# A nanobody against the manganese transport regulator

The starting design lays its CDR3 loop across a helical face of the manganese transport regulator from Bacillota, while CDR1 holds one edge of the site.

Target: MATEDFFTFSEYMKKEYDTLTASMEDYLEMIYRLSQQIGFTRIHELAKALNVQPPSATKMVQKLSELKFVNYEKYGIIILTDSGKTMGKYLLKRHNIIEGFFKVLGISDSVLEQTEKVEHTISNETVEYMEDFISFIQERPDIISDFDLFRKNRKNK

Starting nanobody: DVQLVESGGGLVQPGGSLRLSCAASGRTFSLYAMGWFRQAPGKAREFVVAINSEGETKDAVSLEGRFTISRDNAKNTVYLQINSLRPEDTAVYYCASDTSFIELLPFHERMYDYWGQGTLVTVSS

Predicted starting complex, target first:
């Protein structure tokens, strides 16, 4: 008889995330963003993008290198490994879906801040439902205006 | 911050064609979803066409396929090809970008974070 040894897709992705801190995720996501056009980024570019000091960025990049997500090369060059690309792409997609969901709701202030606060803890299954909802309304443009009217009527009461 | 600068607007004859350009700042351009909107005098801004980071596109059905978006990631530029121009196409055309919906095709203006100043297209009557 078999036990239940296999995780759902959501549980699998959560398990991979339990090996990374929130700070590590932010770094890896940003390295992915900055590497897209030319295949690499640099410590100073990363530190500027994250608003941290270069020595702090160097320490974290070395840690990510020990975990095999990046190769840290001469002259401060940072290159993602295949593992780093896979994880970075996922982290960016998750961030973008959550931020996009907030925008669809009509939130304009602090969208980025709210996204960054929740993205490290929200389940992958929830993110998938958020993505499906966004896709659903993209083919139904009147839903956004109907929702806005609904909200306006509630606020006026 | 992303800066967007449209160019290529001008006066055209009905039935003509025009290509608008939108130059974008930033080394992460290849991750952006990009879109074109337009605003005719006295009307609300309306969606024209979008392209995501993977190169998929979606246009407004009412425009009958006369508007085609493309992107050149090496030049950080998005283009809008407008064919079979009609007088009702007269409007200010805006380029917009969104770093959140990179795999989706955003169709609503509030989904876009950054906007250009616009370029005027006038189709003579």
């Amino acid at each position: 008889m078999a036990t239940e040894d296999f995780f759902t897709f959501s549980e699998y992705m959560k398990k991979e995330y339990d090996t990374l801190t929130a700070s590590m995720e932010d770094y890896l996501e940003m390295i992915y963003r900055l590497s897209q056009q030319i295949g690499f980024t640099r410590i100073h570019e990363l530190a500027k993008a994250l608003n941290v000091q270069p020595p702090s960025a160097t320490k974290m990049v070395q840690k990510l290198s020990e975990l095999k997500f990046v190769n840290y090369e001469k002259y401060g060059i940072i290159i993602l490994t295949d593992s780093g690309k896979t994880m970075g792409k996922y982290l960016l997609k998750r961030h973008n879906i959550i931020e996009g969901f907030f925008k669809v709701l009509g939130i304009s202030d602090s969208v980025l801040e709210q996204t960054e606060k929740v993205e490290h803890t929200i389940s992958n299954e929830t993110v998938e439902y958020m993505e499906d909802f966004i896709s659903f309304i993209q083919e139904r443009p009147d839903i956004i205006s109907d929702f806005d009217l609904f909200r306006k009527n509630r606020k006026n009461k | 911050d992303v800066q967007l600068v449209e160019s290529g607007g001008g006066l055209v004859q009905p039935g003509g064609s025009l290509r608008l350009s939108c130059a974008a700042s930033g080394r992460t351009f290849s991750l952006y979803a990009m879109g074109w909107f337009r605003q005719a005098p006295g009307k609300a801004r309306e969606f024209v066409v979008a392209i995501n980071s993977e190169g998929e596109t979606k246009d407004a059905v009412s425009l009958e396929g006369r508007f085609t978006i493309s992107r050149d990631n090496a030049k950080n530029t998005v283009y809008l090809q407008i064919n079979s121009l009609r007088p009702e196409d007269t409007a200010v055309y805006y380029c917009a970008s969104d770093t959140s919906f990179i795999e989706l095709l955003p169709f609503h203006e509030r989904m876009y974070d950054y906007w250009g100043q616009g370029t005027l297209v006038t189709v003579s009557s």

Residues are numbered sequentially along each chain, not by an antibody scheme. All structures and effects on binding described here are computed, not measured.

In CDR1, Leu31 rests against target Arg33, Gln36 and Leu92. CDR3 runs from target Lys93 and Lys103 across to Gln138, Ile144 and Asp148, mixing salt bridges with nonpolar packing. Each mutant is built on and compared with the template, the best design so far, which is initially this one.

## CDR3 and its polar partners

S100F+R110T removes a serine hydrogen-bonded to target Glu99 and Lys103, and an arginine that bonds to the backbone of target Lys103 and Val104 and pairs with Asp148. Predicted binding is far weaker. No reliable pose emerges. Phenylalanine may crowd the helix, and threonine lacks arginine's reach and charge.

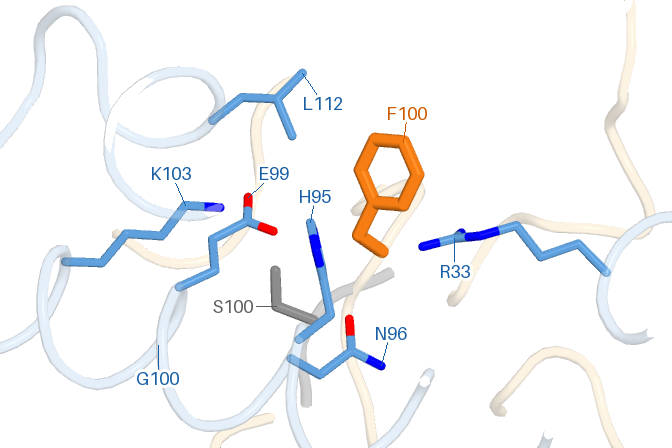
S100F near target Asn96, Glu99 and Lys103, with the old side chain gray, the new one orange and target residues blue. Here and below, any dashes link polar atoms that lie close in one sampled model; a bond that most other predictions lack is treated as absent in the text.

F107W+D113Q alters a ring lying on target Gln138 and Pro141, and an aspartate paired with target Lys103 but close to Glu99. The pair is predicted to be neutral. Trp107 spreads onto target Ile137 and Ile144, while Gln113 gives up both attraction and repulsion, so gains and losses may cancel.

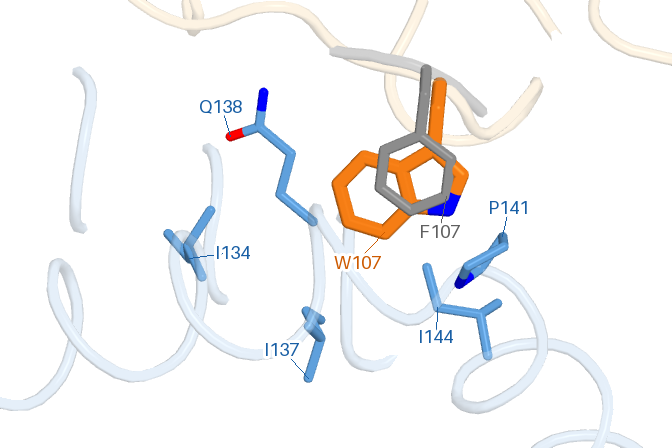
F107W beside target Ile137, Gln138, Pro141 and Ile144.

In S30D+E103D, the serine only grazes target Gln36 and Gln37, while the glutamate pairs with target Lys93 near Glu131. Predicted binding is essentially unchanged. Asp30 stays peripheral and the shorter Asp103 loses its bridge, perhaps offset by a new one from binder Lys58 to target Glu139.

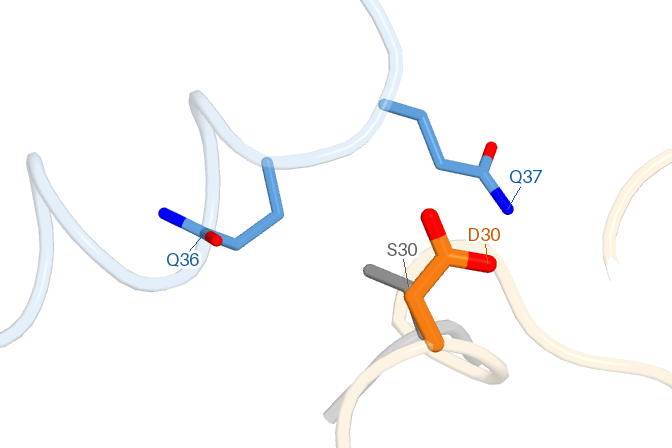
S30D next to target Gln36 and Gln37.

## The CDR1 edge and the Gln138 surface

L31N+E103L replaces the leucine on target Arg33, Gln36 and Leu92, along with the glutamate bridging to Lys93. The mutant matches the template in silico. Both new residues make only glancing contact, but binder Leu104 and Leu105 engage the target around Gln138, which may compensate.

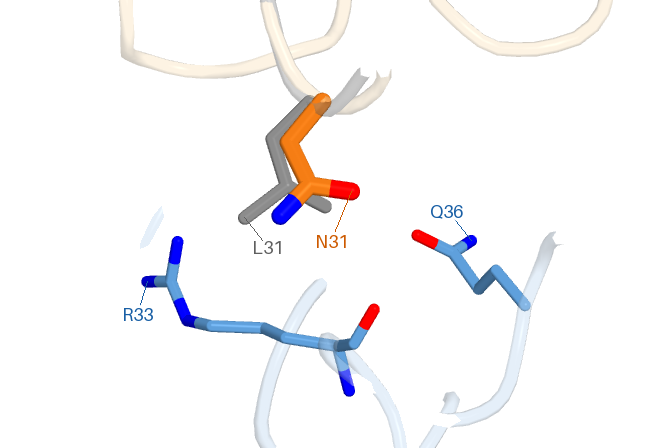
L31N near target Arg33 and Gln36, with the old binder laid onto the new pose.

L31F+F107D changes the same leucine and the ring covering target Gln138 and Pro141. It is predicted to impair binding, and its pose is uncertain. Aspartate would bring charge to a partly nonpolar patch, though the added bulk at position 31 could also be responsible.

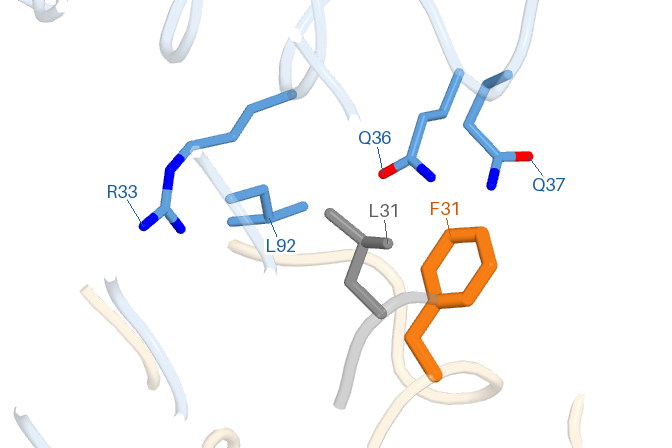
L31F among target Arg33, Gln36, Gln37 and Leu92.

F29I+L104I concerns lightly engaged residues: Phe29 brushes target Gln37, and Leu104 skims Ile134, Ser135 and Gln138. The predicted effect is neutral. As the pose shifts, binder Ile104 meets target Glu131 and Phe107 bonds to Gln138 through its backbone, but Leu31 slips off Arg33 and Gln36, an apparently even trade.

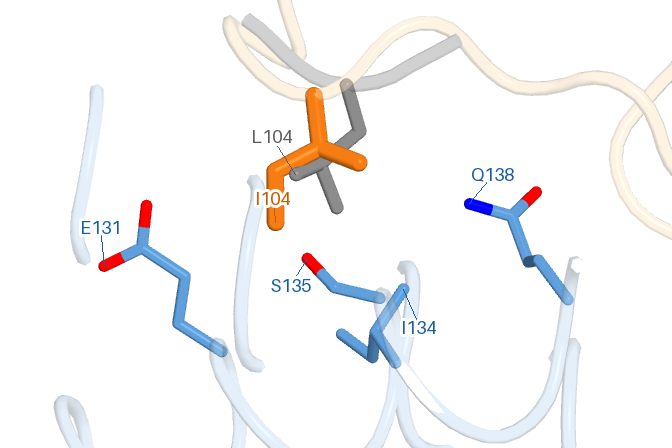
L104I alongside target Glu131, Ile134, Ser135 and Gln138.

F101I+F107S removes the rings lying on target Gly100 and on Gln138 and Pro141, respectively. This mutant is expected to bind about as well as the template. Ile101 makes little contact, but Ser107 hydrogen-bonds to the backbone of target Gln138, suggesting that position 107 can do without a ring.

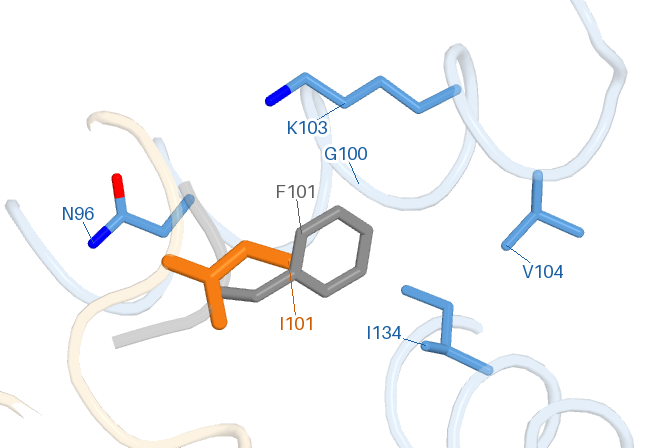
F101I near target Asn96, Gly100, Val104 and Ile134.

L31I+F107P again exchanges the leucine beside target Arg33 and the ring over Gln138. Predicted binding is weaker, with no dependable pose. Isoleucine branches close to the backbone and proline restricts it, so either could disturb the fit of its loop.

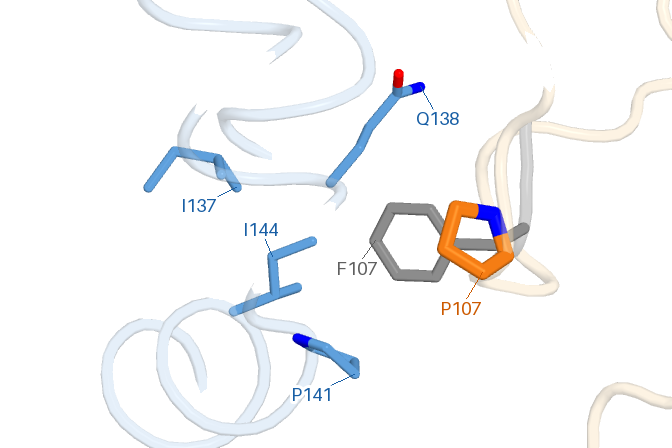
F107P beside target Ile137, Gln138, Pro141 and Ile144.

L31D+K58A combines a change at that leucine with removal of a CDR2 lysine bonded to the backbone of target Gln138. The combination is predicted to be deleterious. The complex cannot be modelled confidently, but lost nonpolar packing and a lost hydrogen bond are both plausible causes.

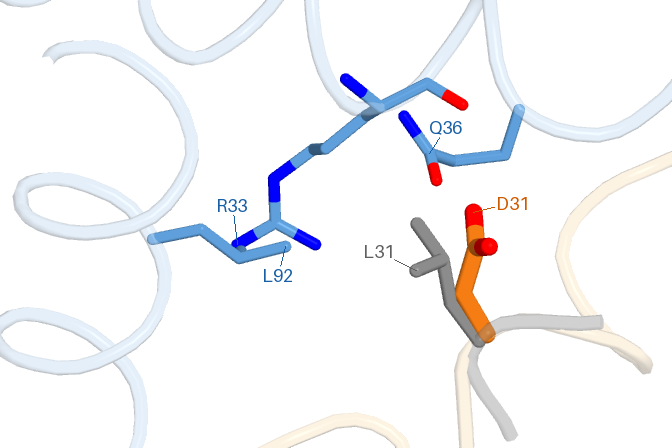
L31D near target Arg33, Gln36 and Leu92, with the mutant laid onto the earlier pose.

## The helix around target Asn96

D98G+T99I replaces an aspartate paired with target Lys103 and a threonine that scarcely reaches Asn96. It is predicted to improve binding greatly and becomes the template. Gly98 makes no lasting contact, but Ile99 lies against target Asn96, Glu99 and Lys103. Binder Phe101 gains target Ile97, and Ile102 gains Lys93. The carbon stems of polar side chains can support a nonpolar neighbour, and glycine may let the loop settle, although the two contributions cannot be separated.

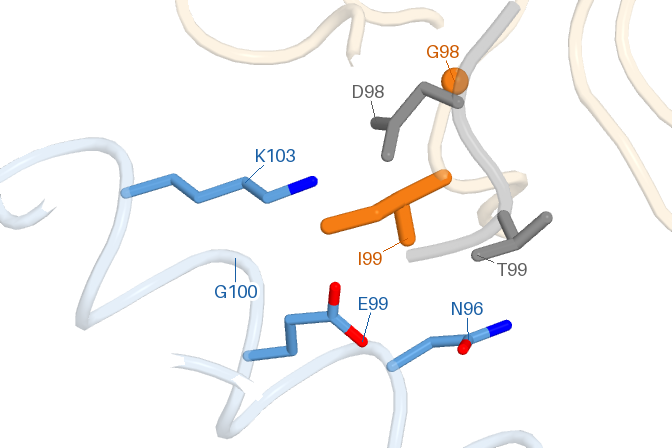
D98G+T99I against target Asn96, Glu99, Gly100 and Lys103.

In this template, Ser100 bonds through its backbone to target Asn96 and His108 rests on Ile144. S100V+H108Y changes both and underperforms by a wide margin in silico. Tyr108 keeps its contact and adds a bond to the backbone of target Pro141, but Val100 packs against Asn96 without the hydrogen bond. Binder Phe101 and Ile102 also lose packing, so extra bulk may be displacing the loop.

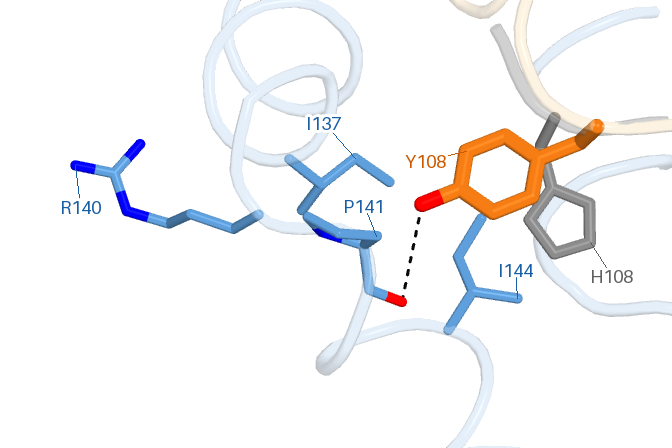
H108Y near target Ile137, Arg140, Pro141 and Ile144.

L31I+F101Q alters the leucine on target Arg33, Gln36 and Leu92, and the ring now seated on Ile97 and Ile134. The mutant is expected to be a much weaker binder. Ile31 retains only target Gln36, and Gln101 hardly reaches Asn96. Glutamine probably cannot replace an aromatic ring between nonpolar partners.

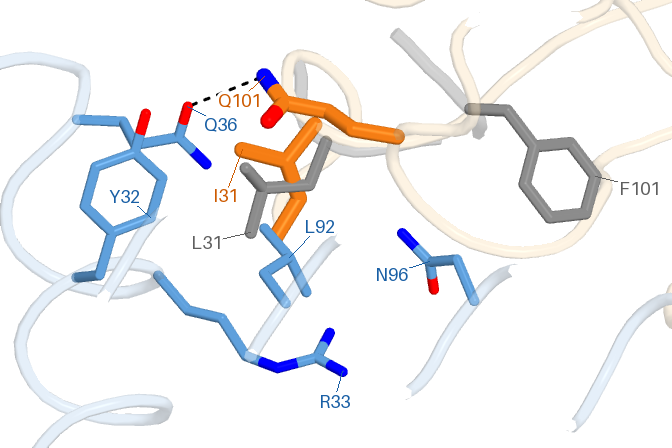
L31I+F101Q near target Arg33, Gln36, Leu92 and Asn96, with the old binder laid onto the new pose.

L31F+I99K changes that leucine and the isoleucine spanning target Asn96, Glu99 and Lys103. Predicted binding is much weaker. Phe31 keeps the leucine's partners, while Lys99 pairs with target Glu99 but approaches the like-charged Arg33. Binder Phe101 and Ile102 lose contacts too, and the salt bridge seems a poor exchange for this packing.

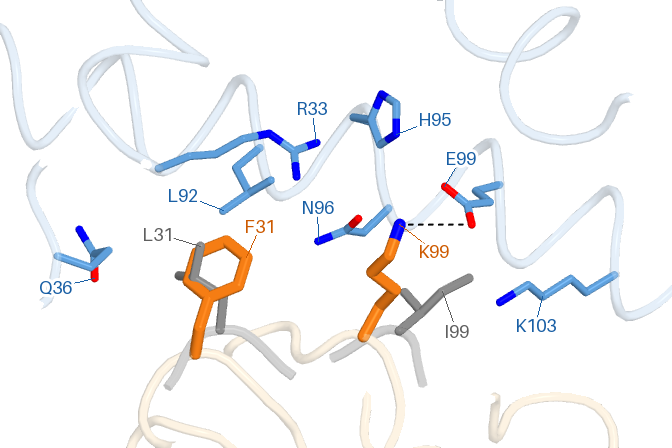
L31F+I99K among target Arg33, Gln36, Leu92, Asn96, Glu99 and Lys103.

I99S+F101Y replaces the same isoleucine and the ring on target Ile97 and Ile134. The pair is predicted to be deleterious. In a shifted pose, Ser99 hydrogen-bonds to target Glu99 and Tyr101 moves onto Leu92 and Asn96. Serine covers less surface, and tyrosine's hydroxyl may be unwelcome between the target's isoleucines.

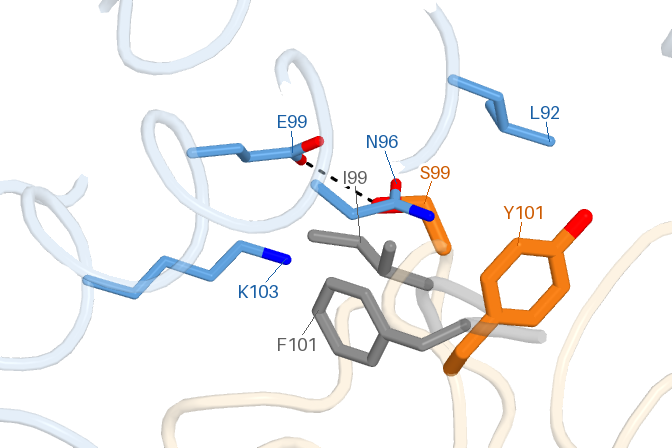
I99S+F101Y near target Leu92, Asn96, Glu99 and Lys103, with the old binder laid onto the new pose.

## The flanks and the CDR3 backbone

L31N+I102L changes the leucine by target Arg33 and an isoleucine lying along Lys89 and Lys93. It underperforms in silico. Leu102 keeps both partners, whereas Asn31 trades packing for a bond to the backbone of target Arg33. That trade is a plausible cause, although L31N is tolerated alongside E103L in the starting design.

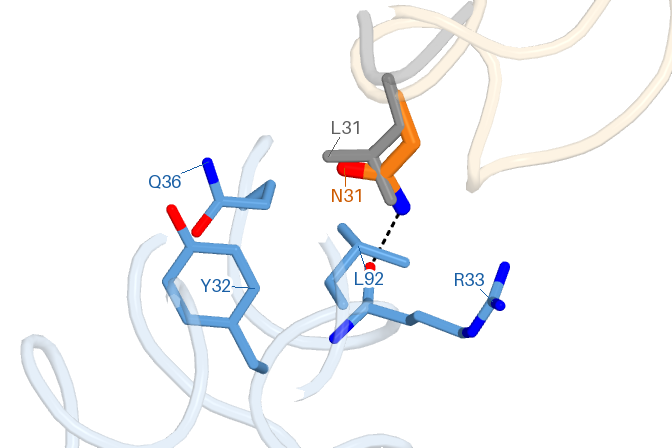
L31N beside target Tyr32, Arg33, Gln36 and Leu92.

S100T+R110E replaces the serine bonded to target Asn96 and the arginine linking Val104 and Asp148. It is predicted to impair binding severely, and no convincing pose is found. Glutamate would face a like charge at target Asp148, while threonine, like valine, adds a branch where space appears limited.

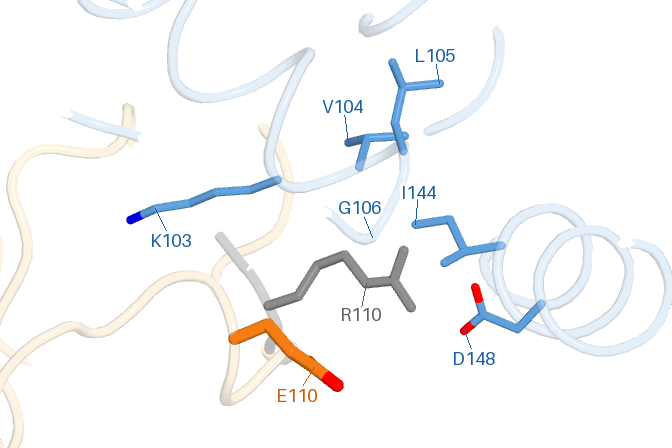
R110E near target Lys103, Val104, Gly106 and Asp148.

S100G+L105I alters residues whose backbones bond to target Asn96 and Gln138, respectively. Predicted binding is stronger, and both mutations enter the template. The backbone bonds persist, and binder Glu103 regains its bridge to target Lys93, though Arg110 loses some packing. Glycine may ease the loop's approach, consistent with the poorer predictions for mutants with larger residues here, but Ile105 may share the credit.

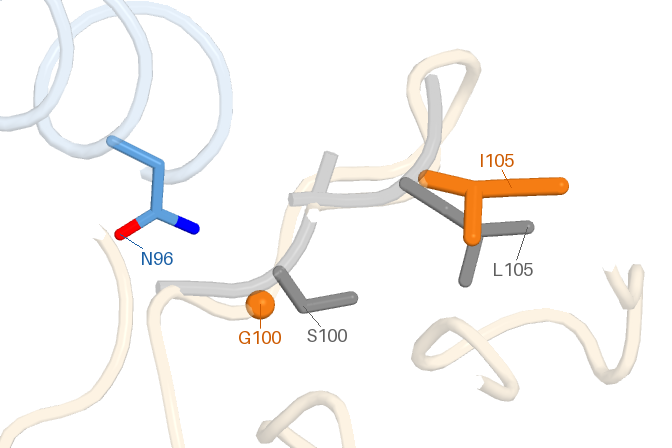
S100G+L105I, shown with target Asn96.

I102D+M111L replaces the isoleucine along target Lys89 and Lys93 and a methionine on Val104 and Gln138. The mutant outperforms the template in silico and takes its place. Asp102 forms a salt bridge with target Lys93, despite nearby Glu131. Leu111 keeps the methionine's partners and also covers target Gly100, which binder Phe101 leaves. Charge pairing and a snugger nonpolar fit may both contribute.

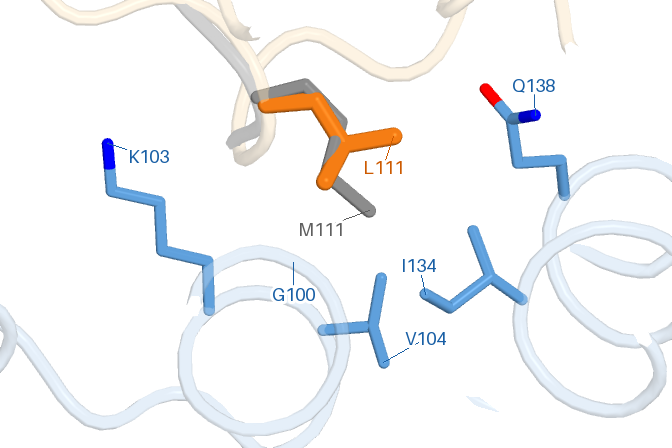
M111L against target Gly100, Lys103, Val104, Ile134 and Gln138.

## The resulting interface

The best design overall carries D98G+T99I+S100G+I102D+L105I+M111L. It has a confidently modelled interface and is expected to be a far stronger binder than the starting nanobody.

Final nanobody: DVQLVESGGGLVQPGGSLRLSCAASGRTFSLYAMGWFRQAPGKAREFVVAINSEGETKDAVSLEGRFTISRDNAKNTVYLQINSLRPEDTAVYYCASGIGFDELIPFHERLYDYWGQGTLVTVSS

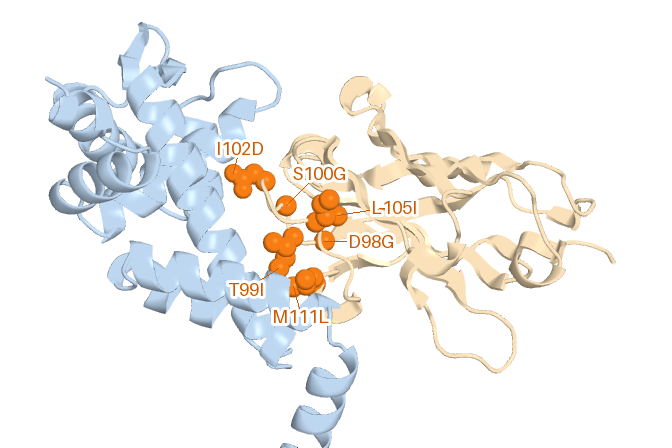
The whole final complex, with the target pale blue, the binder pale orange and side chains that differ from the start as orange spheres.

## What this target wants from a binder

Because the mutations come in pairs, preferences at single positions are inferred. The predictions favor a nonpolar centre in CDR3: isoleucine at 99 against target Asn96, Glu99 and Lys103, phenylalanine at 101 on Ile97 and Ile134, and leucine at 111 over Gly100 and Val104. Glycines at binder positions 98 and 100 accompany this fit, the latter preserving a backbone bond to target Asn96. The backbones of binder residues 105, 107 and 108 hold target Gln138.

Around this centre, the predictions favor complementary charges, with acids at 102 and 103 facing target Lys93 and arginine at 110 facing Asp148. The bridges from binder positions 103 and 113 appear more dispensable. Leucine remains the safest choice at 31, while 107 tolerates tryptophan or serine in the starting design.

The changes to avoid, judging by the mutants with weaker predicted binding, are bulky or branched residues at 100, more polar replacements for Ile99 or Phe101, aspartate or proline at 107, and loss of the positive charge at 110.